Engineer: The target is a bacterial HxlR-like helix-turn-helix protein: MVILYHLKDWSKRYGELRKEMPGITEMTLSLQLKQLEECGLIARQVYGEKPPVKVVYSLNNFGKSFTPVLDAILNWGNEIAVQKGKYVKSIT

The starting nanobody, numbered sequentially, is: EVQLVESGGGVVQPGGSLRLSCVASRIDISVADMAWYRQTPGNQRDWLATIGNSGKTKYADSVKGRFTVSRDNAKNTVYLQMNSLRPEDTALYYCRDGVIDYWGQGTLVTVSS

Analyst: All structures and binding outcomes here are computed predictions, not measurements.

Engineer: The first design is V31G/D101K. Binder Val31 rests on target Ala43 and hydrogen-bonds through its backbone to Ser58; binder Asp101 has no steady contact.

Analyst: It is predicted to bind more weakly than the start, which remains the incumbent. No reliable pose emerges, but glycine may sacrifice packing and loosen CDR1.

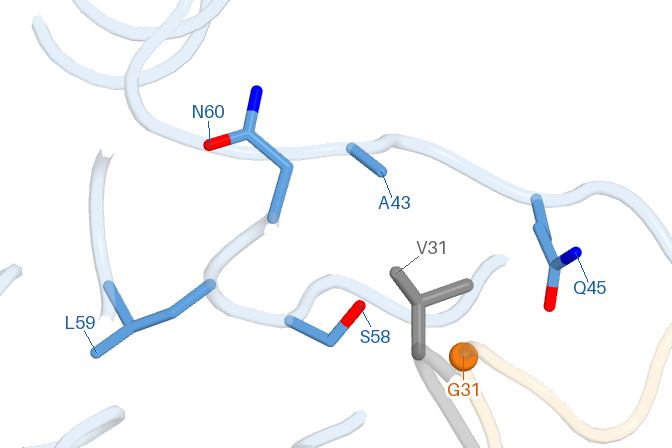
V31G near target Ala43 and Ser58, with the old side chain gray, the new orange and target residues blue. These views use one predicted model apiece and draw its polar contacts as dashes; only those that persist from model to model count as bonds in the text.

Engineer: And D33V/S54D/K58E/D97E? The original residues touch target Trp10 and Ser11, Asp9, Trp10, and Tyr47, respectively.

Analyst: That scores below the incumbent, with its placement uncertain. Valine cannot make side-chain hydrogen bonds, and the added acids may repel target Asp9.

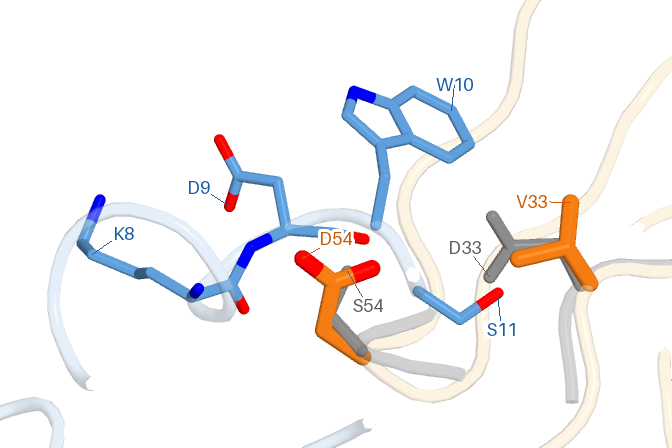
D33V/S54D laid onto the earlier pose, near target Asp9, Trp10 and Ser11.

Engineer: What about V31I/G52E/D97E/V99I? In order, these positions meet target Ala43, graze Asp9 and Trp10, bond to Tyr47, and contact Arg13 and Val56.

Analyst: A weaker binder is expected. The geometry is unresolved, though glutamate replacing glycine could crowd or repel target Asp9.

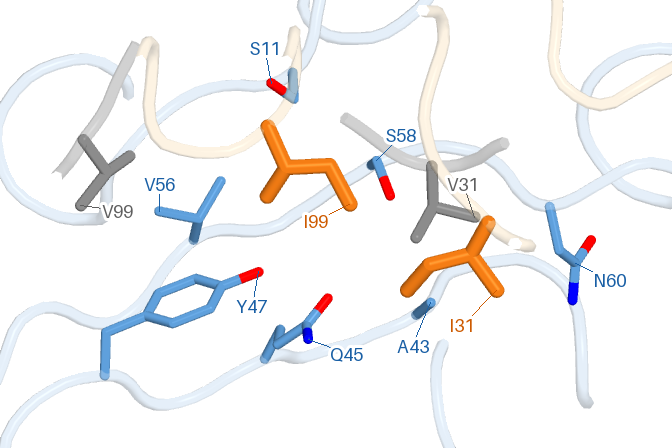
V31I/V99I near target Ala43 and Val56.

Engineer: In D28Q/D33L/K56M/K58Y, binder Asp28's backbone bonds to target Gln45. The other three surround target Trp10, with binder Lys56 also salt-bridging target Asp9.

Analyst: The set is predicted to be harmful. Without a dependable pose, losing the salt bridge and binder Asp33's hydrogen bonds is only a plausible cause.

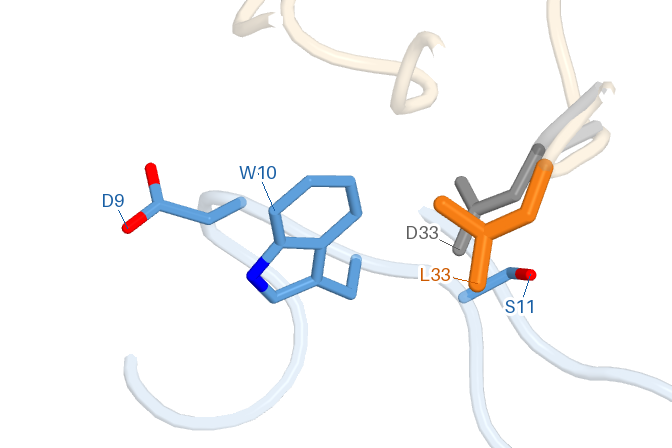
D33L laid onto the earlier pose, beside target Trp10 and Ser11.

Engineer: How about I27L/D33L? Binder Ile27 leans on target Tyr47, and binder Asp33 bonds to target Ser11.

Analyst: Predicted binding weakens, and the pose is unclear. Leucine at 33 cannot supply aspartate's hydrogen bonds, which may matter.

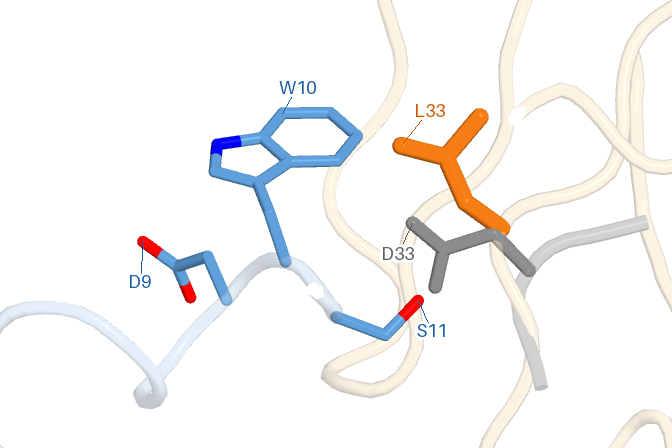
D33L beside target Trp10 and Ser11.

Engineer: And V31T/N53V, where the old residues lie against target Ala43 and Lys64, respectively?

Analyst: It scores below the incumbent and has no trustworthy placement. Threonine may suit the alanine contact poorly, while valine removes a polar group near the lysine.

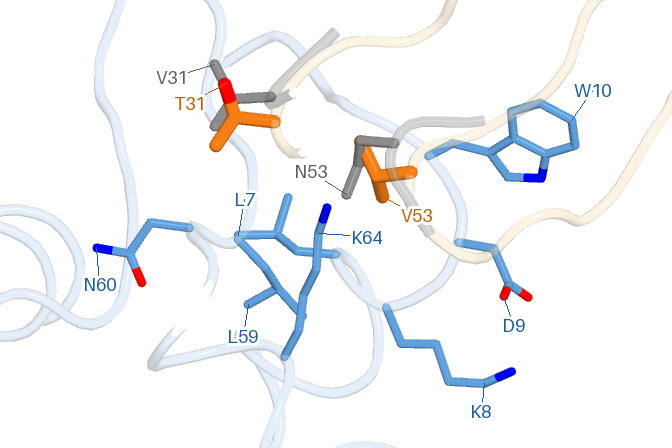
N53V/V31T near target Asn60 and Lys64.

Engineer: Next is N53D/G98D. Binder Asn53's backbone bonds to target Lys64; binder Gly98 has no consistent partner.

Analyst: This is expected to be a weaker binder. Its contacts are uncertain, but repulsion from target Asp9 might outweigh attraction to Lys64.

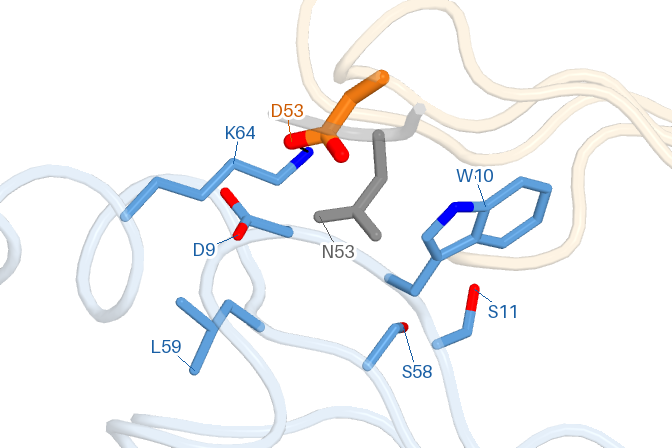
N53D near target Asp9 and Lys64.

Engineer: What does V31Y/V99N do? The first valine touches target Ala43, the second Arg13 and Val56.

Analyst: It scores about level, so the incumbent stays. Binder Tyr31 adds target Asn60, while binder Asn99 trades target Arg13 for Tyr47 and a backbone bond to Lys54. Binder Asn53 stops packing against target Lys64, so gains and losses may cancel.

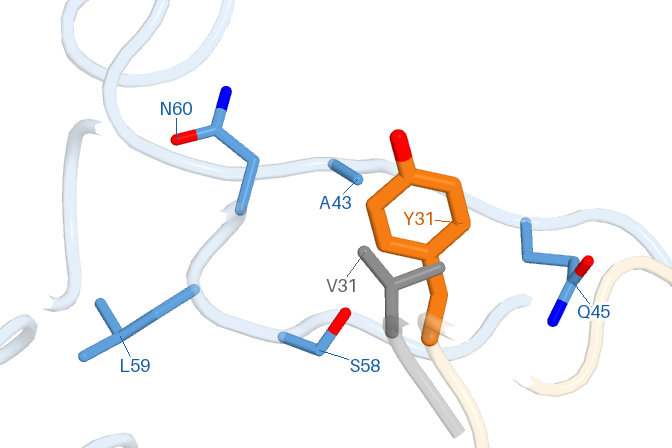
V31Y near target Ala43 and Asn60.

Engineer: Consider S54Y/K56Y. Binder Ser54 bonds to target Asp9's backbone, and binder Lys56 pairs with its charge.

Analyst: The pair is predicted to be harmful. No clear pose results, but two bulky rings probably fit poorly where a small hydroxyl and a positive charge complement the aspartate.

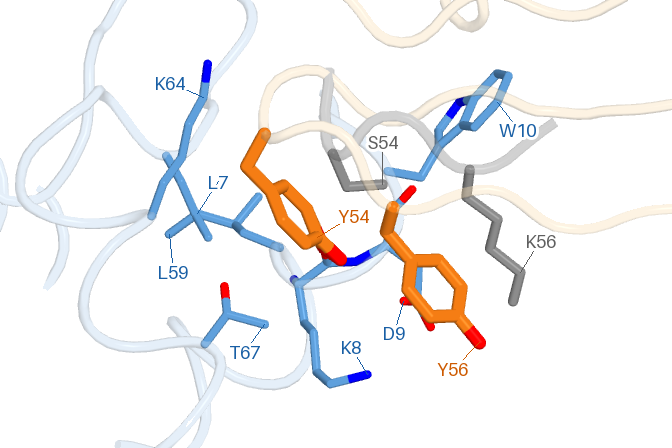
S54Y/K56Y near target Asp9 and Trp10.

Engineer: And A32T/K58R? The alanine just brushes target Gln45 and Tyr47; the lysine lies against target Trp10.

Analyst: Predicted binding is essentially unchanged, and neither is kept. The pose is too uncertain for contacts to explain why.

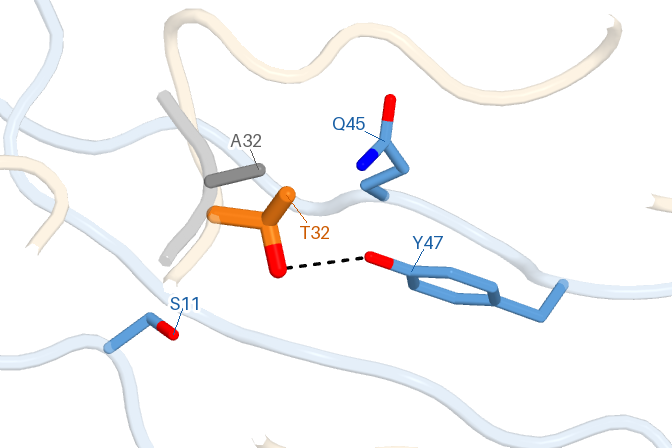
A32T near target Gln45 and Tyr47.

Engineer: What about S30N/V31L? These positions bond through their backbones to target Lys64 and Ser58, and the valine touches target Ala43.

Analyst: This design is predicted to bind more tightly and becomes the incumbent. Binder Asn30 adds side-chain bonds to target Asn61 and Lys64. Binder Leu31 extends its packing to target Gln45 and Asn60 and gains a backbone bond to Ser11. The longer side chains together seem to outweigh binder Asp28 and Asp97 losing their bonds.

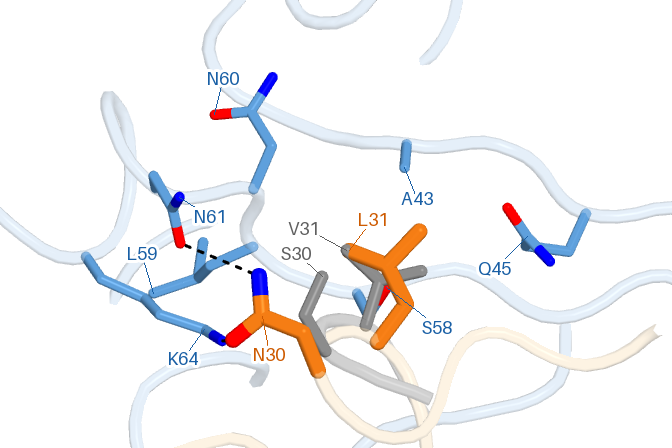
S30N/V31L near target Ala43, Asn60, Asn61 and Lys64.

Engineer: From there, A32N/G98L? Binder Ala32 now grazes target Ser11, and binder Gly98 still lacks a partner.

Analyst: It scores below the new incumbent. No convincing pose shows why, or which replacement is responsible.

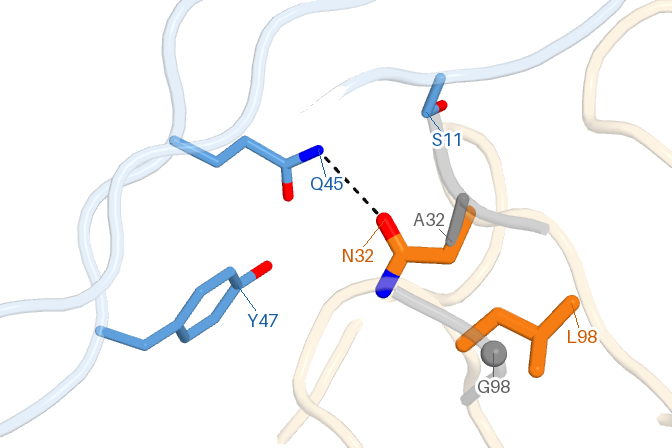
A32N/G98L near target Ser11, Gln45 and Tyr47.

Engineer: Then N30L/A32E/V99F/Y102K? The asparagine bonds to target Asn61 and Lys64, the alanine skims Ser11, the valine contacts Ser11, Arg13 and Val56, and the tyrosine touches nothing steadily.

Analyst: Weaker binding is predicted. Binder Glu32 bonds to target Gln45 and Tyr47, and binder Phe99 also reaches that tyrosine, but binder Val2 and Ile27 leave it. Binder Leu30 keeps only a backbone bond, and Leu31 loses its bond to target Ser58. Those losses probably dominate.

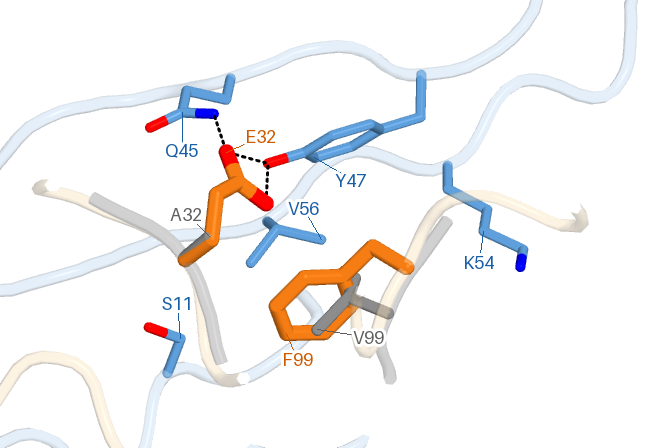
V99F/A32E near target Gln45, Tyr47 and Val56, with the old binder laid onto the new pose.

Engineer: How does L31Y/N53Y fare? The leucine covers target Ala43, Gln45 and Asn60; the asparagine bonds to target Ser11 and Lys64.

Analyst: It roughly ties with the incumbent, which stays. Binder Tyr53 packs broadly and bonds to the backbones of target Leu7 and Leu59. Binder Tyr31 keeps the packing, but both positions lose their earlier hydrogen bonds, perhaps offsetting the gain.

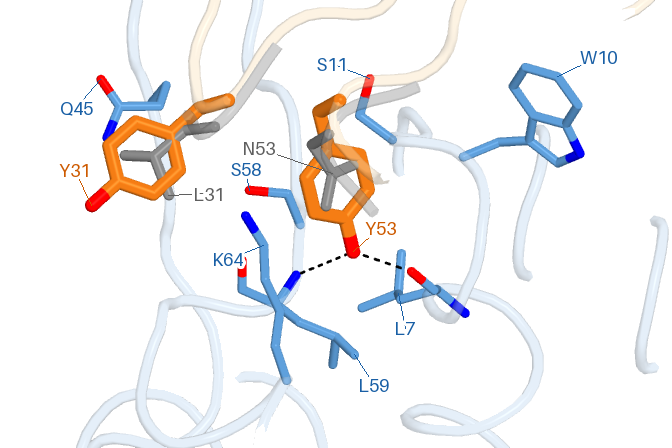
N53Y/L31Y near target Leu7, Gln45 and Leu59.

Engineer: And L31F/D33E? Binder Leu31 covers that same patch, while Asp33 sits against target Trp10 and bonds to Ser11.

Analyst: A far weaker binder is expected, with no settled pose. Since tyrosine is tolerated at 31, glutamate's extra length is the likelier cause, though it is not isolated.

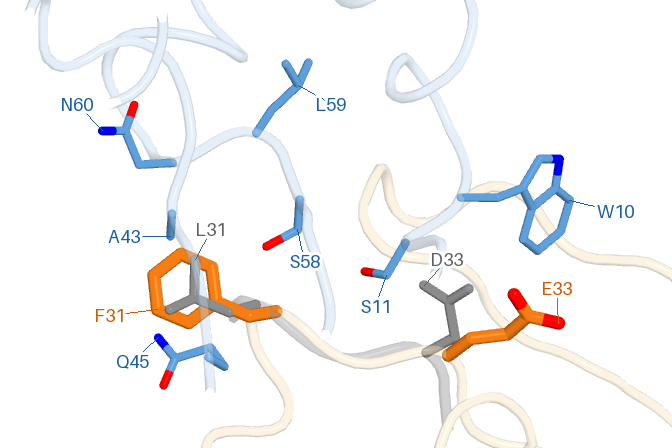
L31F/D33E near target Trp10, Ser11 and Ala43.

Engineer: What of D33N/V99L? The aspartate bonds to target Ser11's backbone and side chain; the valine meets target Ser11, Arg13 and Val56.

Analyst: It scores above the incumbent and takes its place. Binder Asn33 keeps the bond to Ser11's backbone, and Leu99 additionally reaches target Lys12. Binder Asn53 gains bonds to target Asp9 and Lys64, although binder Ser54 loses one. Preserved size at 33 and wider packing at 99 may both contribute.

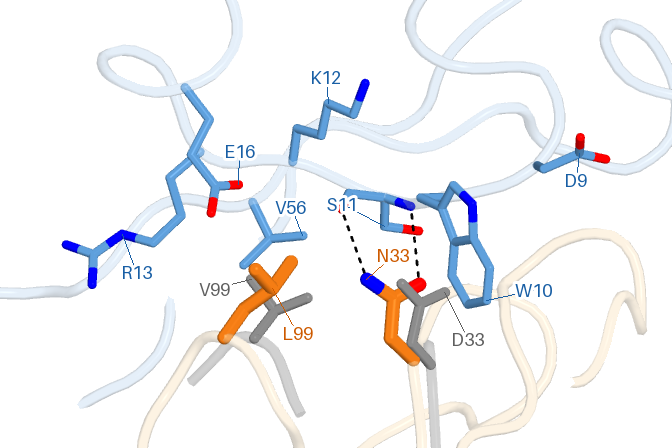
V99L/D33N near target Ser11, Lys12 and Arg13.

Engineer: Now N33D/T57L/G98L/L99N? Binder Asn33 touches target Trp10 and Ser11, and binder Leu99 spans target Ser11 to Arg13 plus Val56. The other two lack steady contacts.

Analyst: Together they are predicted to be helpful, making this the incumbent. Binder Asp33 and Asn99 both bond to target Ser11's backbone, and binder Ser54 regains its bond to target Asp9. That may outweigh reduced packing and lost backbone-to-backbone bonds with Asp9. Neither new leucine steadily touches the target, so contacts cannot explain any part they play.

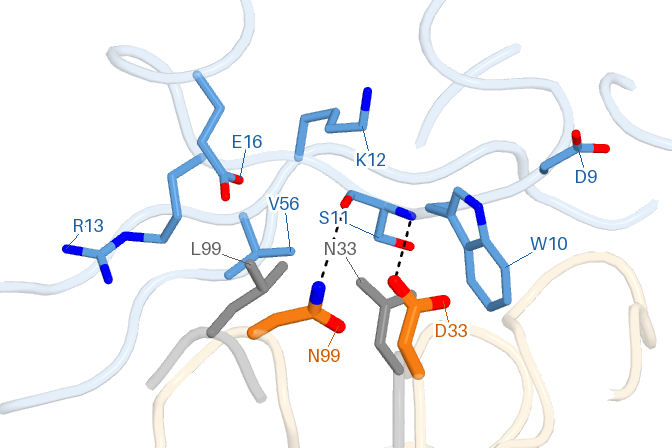
L99N/N33D near target Trp10, Ser11 and Val56.

Engineer: And I27T/D33E? Binder Ile27 now hardly reaches target Tyr47, while binder Asp33 holds target Trp10 and Ser11.

Analyst: It is predicted to bind far more weakly, so the incumbent stands. The pose is unreliable, but a second large drop involving D33E suggests that glutamate is too long here.

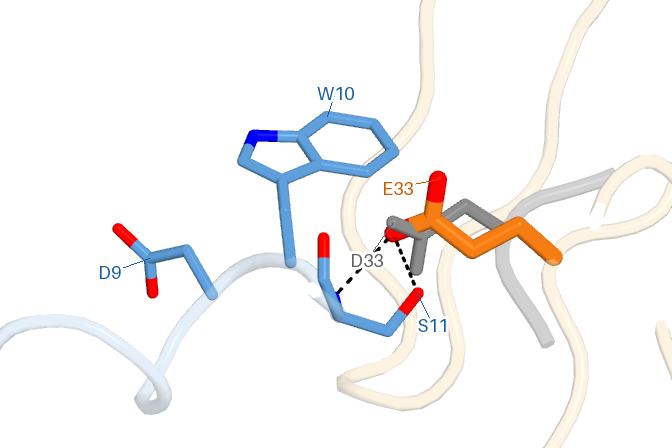
D33E beside target Trp10 and Ser11.

Engineer: Which design is best overall?

Analyst: The one carrying S30N/V31L/T57L/G98L/V99N, with binder Asp33 restored. It scores far above the start, and its predicted interface is moderately confident.

Its sequence is: EVQLVESGGGVVQPGGSLRLSCVASRIDINLADMAWYRQTPGNQRDWLATIGNSGKLKYADSVKGRFTVSRDNAKNTVYLQMNSLRPEDTALYYCRDLNIDYWGQGTLVTVSS

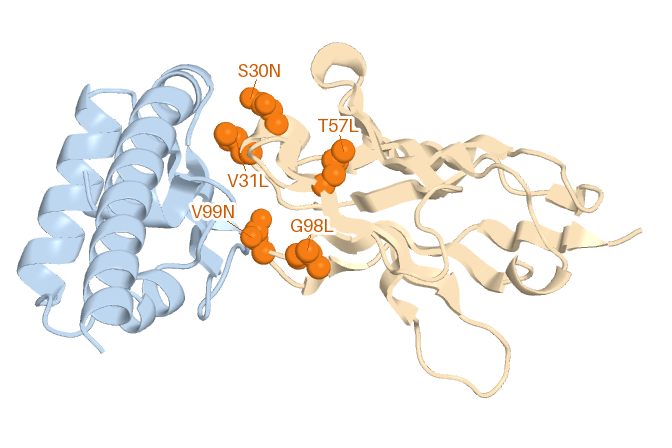
The final complex, with the target pale blue, the binder pale orange and side chains differing from the start as orange spheres.

Engineer: What does this target want from a binder?

Analyst: Replacements always come in groups here, so individual preferences are inferences. In CDR1, the predictions favor an amide at 30 for target Asn61 and Lys64, leucine at 31 against Ala43, Gln45 and Asn60, and a short aspartate or asparagine at 33 for Ser11's backbone.

In CDR2, they favor keeping binder Asn53 by target Lys64, and a small hydroxyl at 54 with lysines at 56 and 58 around target Asp9 and Trp10. In CDR3, position 99 can pack with leucine or hydrogen-bond with asparagine, while binder Ile100 covers target Tyr47 and Lys54.

They disfavor added acids near target Asp9, paired aromatic rings at 54 and 56, hydrophobic residues at 30 or 33 and, most of all, glutamate at 33.